# Side-chain swaps in an antibody Fv against Veg protein

A lysine near the C terminus of Veg protein, from Eubacteriales, sits on a strand where both chains of an antibody Fv meet the target. With two nearby arginines, it forms a basic patch beside a group of hydrophobic residues. All structures and binding effects described here are computed, and none is measured.

Target sequence: MQQADIHKVRASVYQQCGRKVLIQLDRGRNKVDIQEGVIQNAYPSVFTILVNDEQEENPPQLLSFSYSDIITRDIRMKLC

Starting Fv: VH: QITLKESGPTLVKPTQTLTLTCTVSGFSVSNNIVHWIRQPPGKALEWLGVIRSKGSTNYNAAFMSRLTITKDNSKNQVVLTMNNMDPVDTATYYCARDSVRYFSIDYWGQGTLVTVSS VL: DIQMTQSPSSLSASVGDRVTITCKASQDIYGSLAWYQQKPGKAPKLLIYDADRRYTGVPDRFSGSGYGTDFTFTISSLQPEDIATYFCQQDVSVPYTFGQGTKLEIK

This is the structural model for those sequences.
Amino acid sequence: MQQADIHKVRASVYQQCGRKVLIQLDRGRNKVDIQEGVIQNAYPSVFTILVNDEQEENPPQLLSFSYSDIITRDIRMKLC
Amino acid sequence: QITLKESGPTLVKPTQTLTLTCTVSGFSVSNNIVHWIRQPPGKALEWLGVIRSKGSTNYNAAFMSRLTITKDNSKNQVVLTMNNMDPVDTATYYCARDSVRYFSIDYWGQGTLVTVSS
Amino acid sequence: DIQMTQSPSSLSASVGDRVTITCKASQDIYGSLAWYQQKPGKAPKLLIYDADRRYTGVPDRFSGSGYGTDFTFTISSLQPEDIATYFCQQDVSVPYTFGQGTKLEIK
Repeated sequence: MQQADIHKVRASVYQQCGRKVLIQLDRGRNKVDIQEGVIQNAYPSVFTILVNDEQEENPPQLLSFSYSDIITRDIRMKLC
Repeated sequence: QITLKESGPTLVKPTQTLTLTCTVSGFSVSNNIVHWIRQPPGKALEWLGVIRSKGSTNYNAAFMSRLTITKDNSKNQVVLTMNNMDPVDTATYYCARDSVRYFSIDYWGQGTLVTVSS
Repeated sequence: DIQMTQSPSSLSASVGDRVTITCKASQDIYGSLAWYQQKPGKAPKLLIYDADRRYTGVPDRFSGSGYGTDFTFTISSLQPEDIATYFCQQDVSVPYTFGQGTKLEIK
């Protein structure tokens, strides 16, 4: 994995803080789910996504990922 | 298996409102994402918009003022409403599923041709 | 909006030939690119997702590569049933946008 790719991904995530995203999550048990969230913070090594399900009244969840998770495609995101 | 089918009028007069219904089978619209996409004759595909499992929507800005996408979870249907139709809106209209597993549009309806003319 | 530009617009090749189609995005889409096959009078079919992953049931003569802005779709050995129009599509951000298509014919 190229260092330039990591820098590009980090810069892009930083620029997109506050944006609504669609994310693919592995829920275990061979279940994959797609959730709506907001990119909340971009830290040096990780970024966070706030997932809030108002319709189901679940408490908000703050998910944390490394930037390499995007490069390895362990997490996939799309801008809404 | 998984199917989507578009239904509605095939001929619409200018200024009228188009209403198309996408009836799906083999998956639930309450847990899945559905797009509307059209293809004018001989031209590229145009993405119109999306409705997601929780009911949130995004619309292509070019159509946003006259486009609404809704769904009825109990009927397993997604509805496209497009106001103020014009002859340039003549196209084949598709509904399509966005696959949770592949995170990509994988199943398309067969499409319905809507002609807008006097 | 992200513009997708395909090359060539049309292509004629013989059975058994290697066919290559390119797609260029107007801004970085990382690997968020799909390739579709559309036969006359039919809806598109997904062939490649996430730039280089083959969709289920798609023959392994179909492949994709690229990241960032420059992407390639390849048919390693053209078959008669591959007559179709092929489109790229970005799905990194709404509105999703499609290439104008490449019409593939058999000589």

HC and LC mark the binder's heavy and light chains, and residues without either label belong to the target. Numbering is sequential along each chain. Each candidate is compared with the current lead, initially the starting Fv.

## LC D52R

LC D52R is predicted to weaken binding greatly. The original CDR-L2 aspartate forms a salt bridge with R73, and the candidate cannot be placed reliably on the target. Turning an attractive charge pair into a repulsive one is the likely cause.

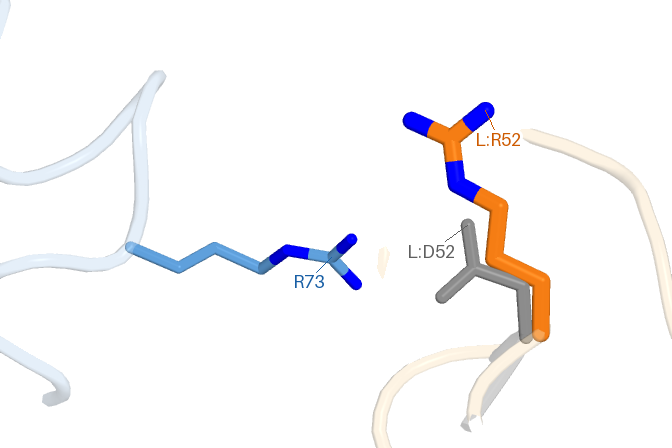
LC D52R is overlaid on the earlier pose beside R73, with the old side chain gray, the new one orange and the target blue. Each close-up shows one of several predicted models, with close polar atoms joined by dashes; a bond that most other predictions lack is treated as absent in the text.

## HC K54L

The computed verdict on HC K54L is much poorer binding. This CDR-H2 lysine only grazes Q35, E36, D53 and Q55, yet leucine leaves the binding mode uncertain. Such light contacts explain little, although a positive charge may suit these acidic surroundings.

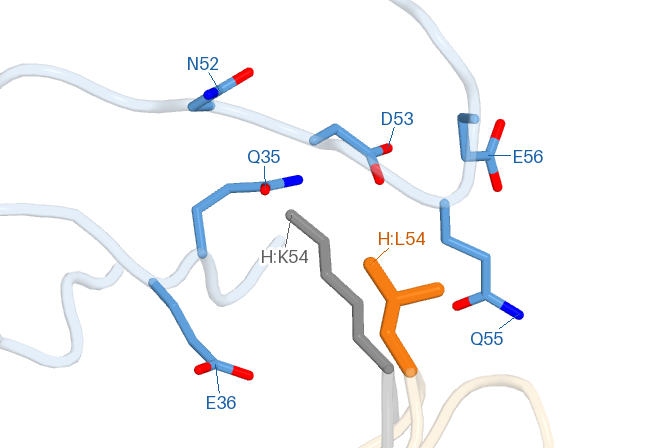
HC K54L is overlaid on the earlier pose near Q35, E36, D53 and Q55.

## LC R53D

Once LC R53D is introduced, the modelled interaction weakens sharply. The CDR-L2 arginine lies against R73 despite their like charges, so aspartate might seem a better partner, but it yields no dependable pose. The long side chain's packing may matter more than the repulsion.

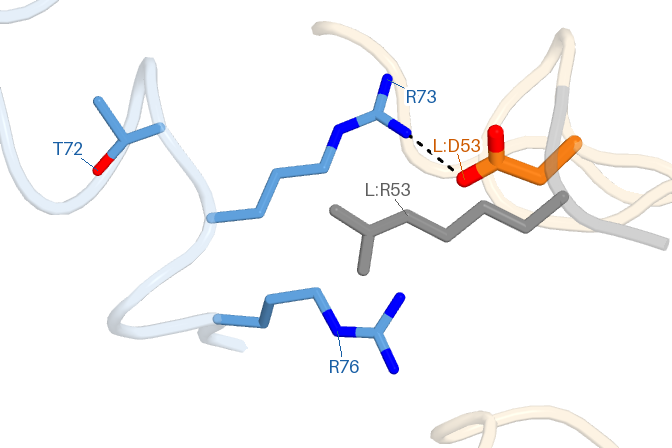
LC R53D is shown with T72, R73 and R76.

## LC D50M

LC D50M greatly reduces predicted binding. This CDR-L2 aspartate rests against R73 and R76, forms salt bridges with both and makes a backbone hydrogen bond to R73. Methionine cannot pair with these charges, which may explain why no convincing complex emerges.

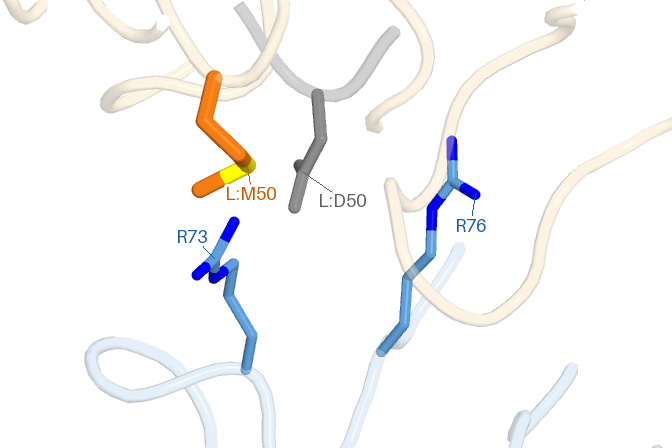
LC D50M is shown with R73 and R76.

## LC Y49Q

For LC Y49Q, the prediction is much worse binding. The framework tyrosine makes only marginal contact with R76, but with glutamine the Fv has no reliable placement. Direct contacts do not account for so large a loss.

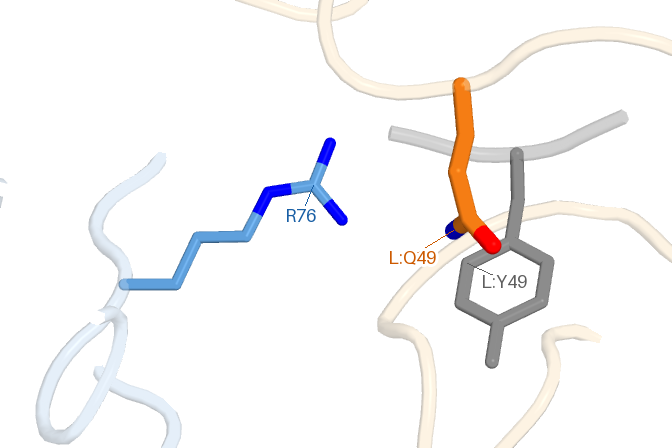
LC Y49Q is shown beside R76.

## LC Y30L

With LC Y30L in place, the predicted interaction strengthens. The CDR-L1 tyrosine packs against S12 and hydrogen-bonds to it, whereas leucine merely brushes the helical residues V9 and I70. Elsewhere, HC N58 gains contact with C80. The local contacts do not explain the gain, though the smaller side chain may let the Fv settle differently. This candidate becomes the current lead.

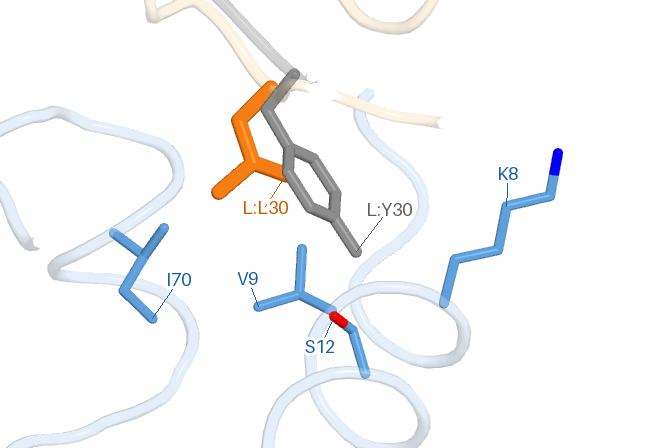
LC Y30L is shown with K8, V9, S12 and I70.

## LC V92Y

The computed effect of LC V92Y is to strengthen binding. Valine at this CDR-L3 position shares a backbone-to-backbone hydrogen bond with L79. Tyrosine keeps it, packs against L79 and hydrogen-bonds to S12, while LC S93 gains a hydrogen bond to R19. A ring tipped with a hydroxyl plausibly serves both the nonpolar and the polar neighbor. The swap joins LC Y30L in the current lead.

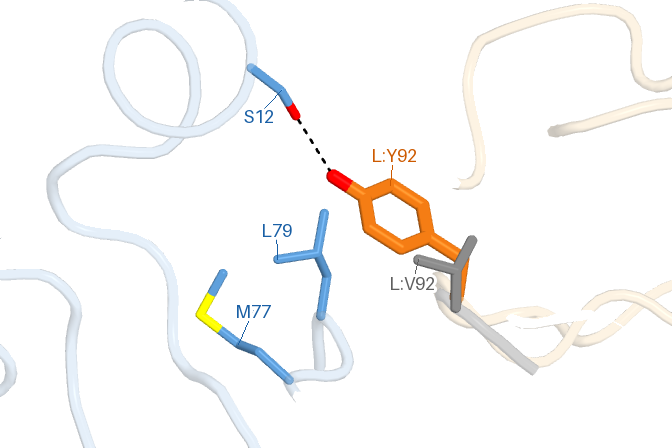
LC V92Y is shown with S12, M77 and L79.

## HC F103D

The modelled verdict on HC F103D is far weaker binding. The CDR-H3 phenylalanine contacts L22, I23, Q24, I34, R76 and K78. Aspartate gains a salt bridge with K78 but packs only against R76, and the backbone hydrogen bonds from HC R101 to Q24 and HC Y102 to R76 disappear. Charge pairing apparently cannot replace the ring's broad coverage of the strands.

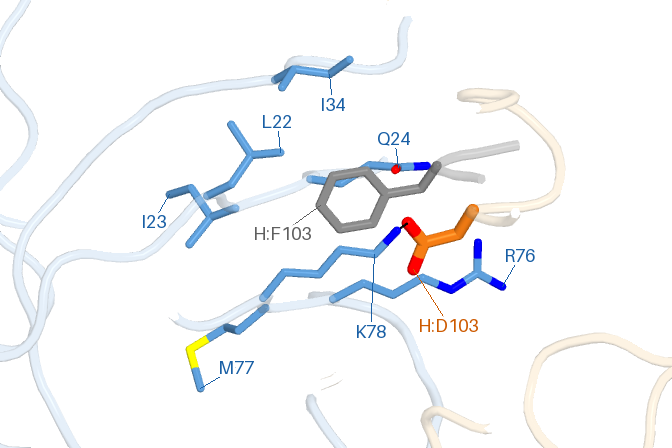
HC F103D is shown with L22, I23, Q24, I34, R76 and K78.

## HC S104W

Once HC S104W is made, predicted binding weakens. Both serine and tryptophan only skim R76 and K78 from this CDR-H3 position. Some contacts form elsewhere, but HC R52 and HC N58 lose C80, and LC D50 no longer packs against R73. The added bulk may shift the interface.

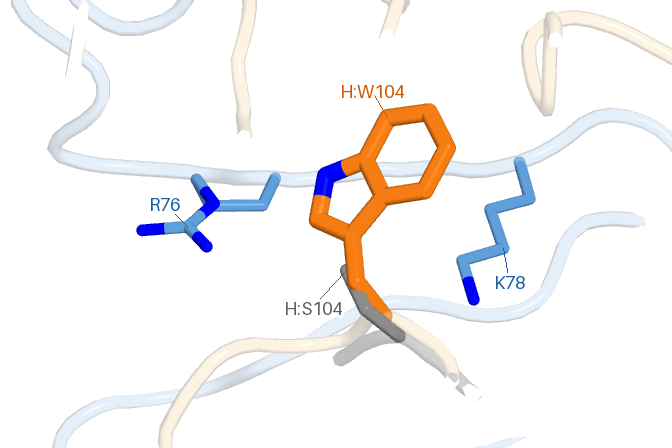
HC S104W is shown with R76 and K78.

## HC S104A

HC S104A leaves predicted binding about as it is. Serine's faint contacts with R76 and K78 give way to a faint contact with K78 alone, suggesting that the hydroxyl contributes little. The current lead retains serine.

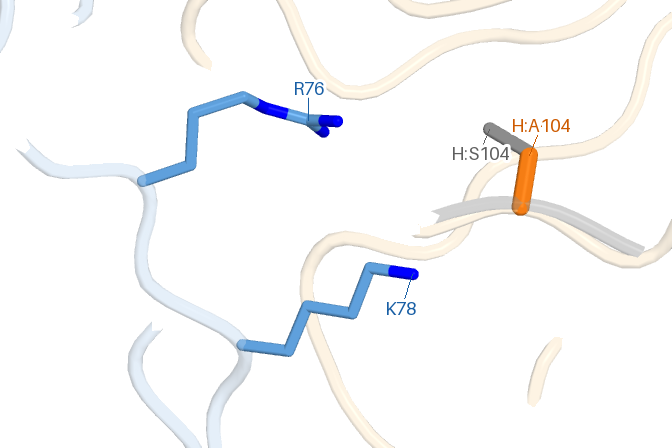
HC S104A is shown with R76 and K78.

## HC N58L

For HC N58L, the computed result is poorer binding. Leucine rests against C80 just as the CDR-H2 asparagine does. However, HC S56 loses its hydrogen bond to E36, and HC R52 exchanges its C80 contact for a salt bridge with E36. The cost may lie in this rearrangement of neighbors.

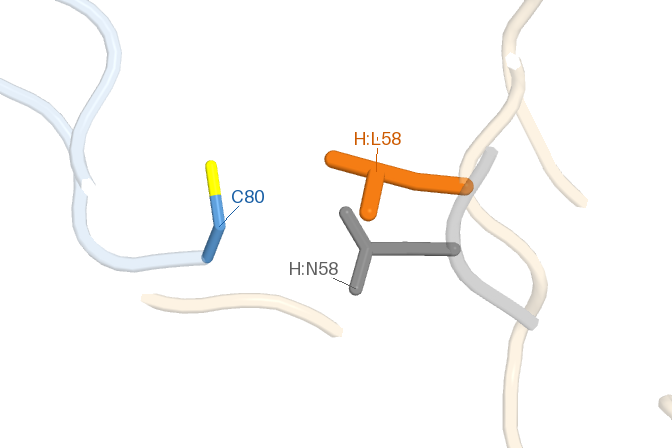
HC N58L is shown beside C80.

## HC V100F

With HC V100F introduced, the modelled interaction persists at about the same strength. The CDR-H3 valine contacts V32 and I34 and makes a backbone hydrogen bond to Q24. Phenylalanine keeps I34 and the bond but loses V32, while HC F103 loses I23. The larger side chain offers no evident advantage and is not carried forward.

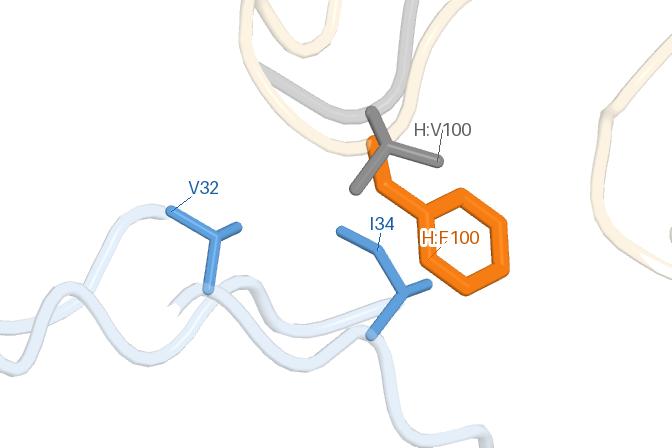
HC V100F is shown with V32 and I34.

## LC Y92D

LC Y92D is expected to weaken binding. Aspartate preserves the backbone bond with L79 but gives up tyrosine's packing there and its hydrogen bond to S12. The bond from LC S93 to R19 also goes. Together with the valine comparison, this suggests that tyrosine's reach is useful.

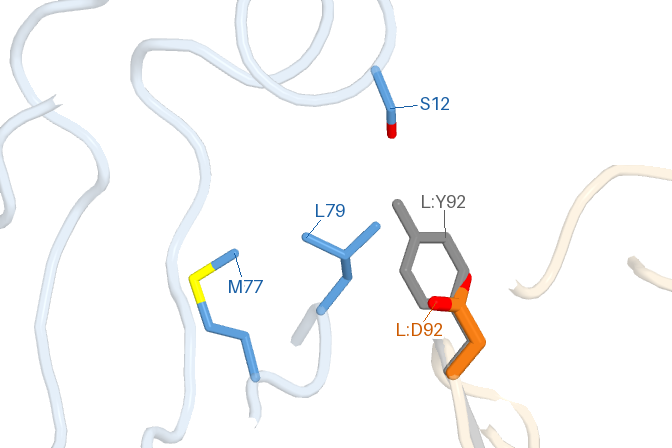
LC Y92D is shown with S12, M77 and L79.

## HC F103E

The predicted verdict on HC F103E is far worse binding. Glutamate keeps contact with Q24, R76 and K78 and forms a salt bridge with R76, but loses the ring's hydrophobic partners L22, I23 and I34. HC R101 again loses its backbone bond to Q24. As with aspartate, an ion pair seems a poor exchange for nonpolar packing.

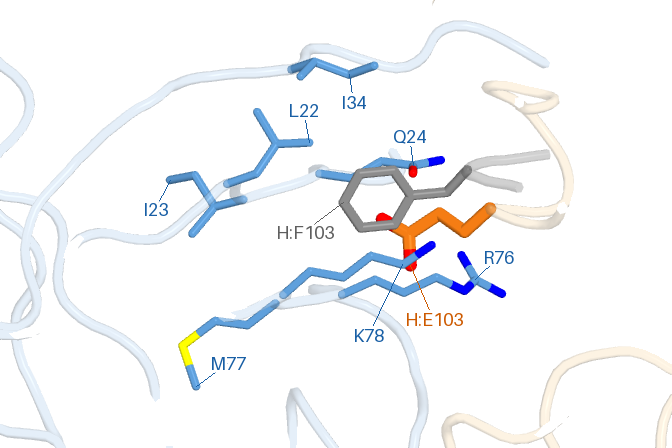
HC F103E is shown with L22, I23, Q24, I34, R76 and K78.

## LC D91S

Once LC D91S is introduced, the computed interaction weakens. Serine still touches K78 but lacks the CDR-L3 aspartate's salt bridge, and LC D50 loses its bridge to R73. HC D98 gains a salt bridge with K78, apparently without making up the difference.

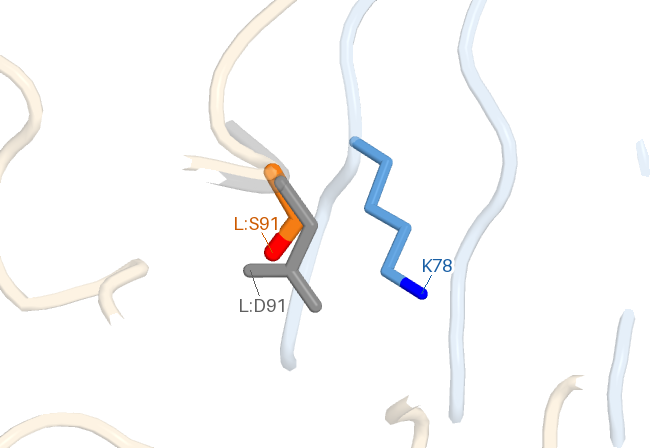
LC D91S is shown beside K78.

## HC D98Y

HC D98Y sharply lowers predicted binding. The CDR-H3 aspartate scarcely contacts K78, yet the tyrosine candidate has no trustworthy pose. The contacts leave the cause open, with crowding and the loss of negative charge near K78 both possible.

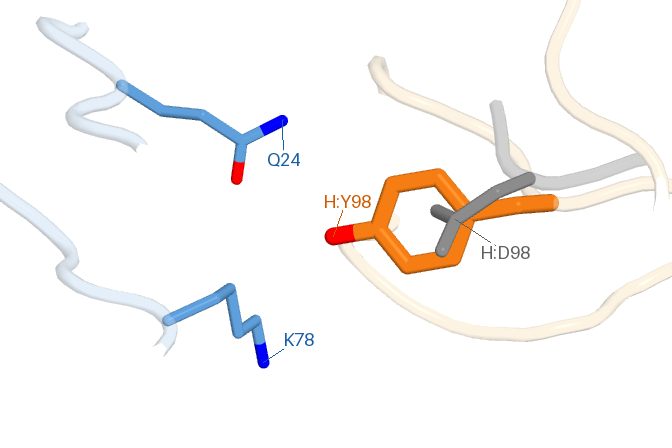
HC D98Y is shown with Q24 and K78.

## HC K54R

For HC K54R, predicted binding holds roughly steady. In the current lead, the lysine forms a salt bridge with D53 and a backbone hydrogen bond to Q55, whereas arginine only brushes E36, N52 and D53. Given the earlier leucine result, positive charge may matter more than any particular contact. Lysine is retained.

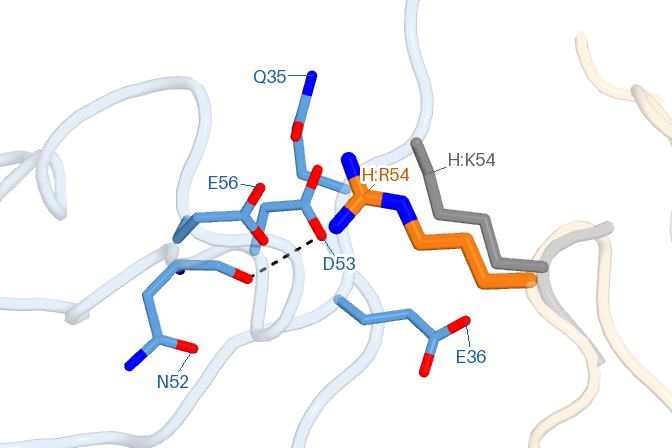
HC K54R is shown with Q35, E36, N52, D53 and E56.

## The final design and what the predictions favor

The best design carries LC Y30L/V92Y. It is predicted to bind far better than the starting Fv, and its interface is modelled with confidence.

Final Fv: VH: QITLKESGPTLVKPTQTLTLTCTVSGFSVSNNIVHWIRQPPGKALEWLGVIRSKGSTNYNAAFMSRLTITKDNSKNQVVLTMNNMDPVDTATYYCARDSVRYFSIDYWGQGTLVTVSS VL: DIQMTQSPSSLSASVGDRVTITCKASQDILGSLAWYQQKPGKAPKLLIYDADRRYTGVPDRFSGSGYGTDFTFTISSLQPEDIATYFCQQDYSVPYTFGQGTKLEIK

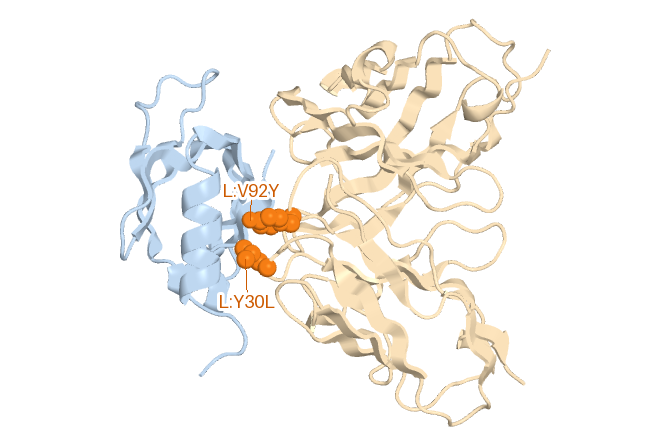
The final complex is shown with the target pale blue, the binder pale orange and the side chains that differ from the start as orange spheres.

The predictions favor an aromatic ring at HC 103, covering L22, I23 and I34 and reaching R76 and K78. Around it, they favor acidic partners for the basic patch: LC D50 for R73 and R76, LC D52 for R73, and LC D91 for K78. Backbone hydrogen bonds tie CDR-H3 to Q24, R76 and K78, and CDR-L3 to L79. Near the helix bearing S12, the preferred pair is leucine at LC 30 and tyrosine at LC 92. HC 54 accepts lysine or arginine, HC 100 valine or phenylalanine, and HC 104 a small residue such as serine or alanine.

The predictions disfavor an acid at HC 103 or LC 92, bulk at HC 104, leucine at HC 54 or HC 58, and removal of the acids facing the basic patch. They also favor keeping LC Y49, LC R53 and HC D98, where contacts look marginal or electrostatically awkward but each swap tried carries a large computed cost.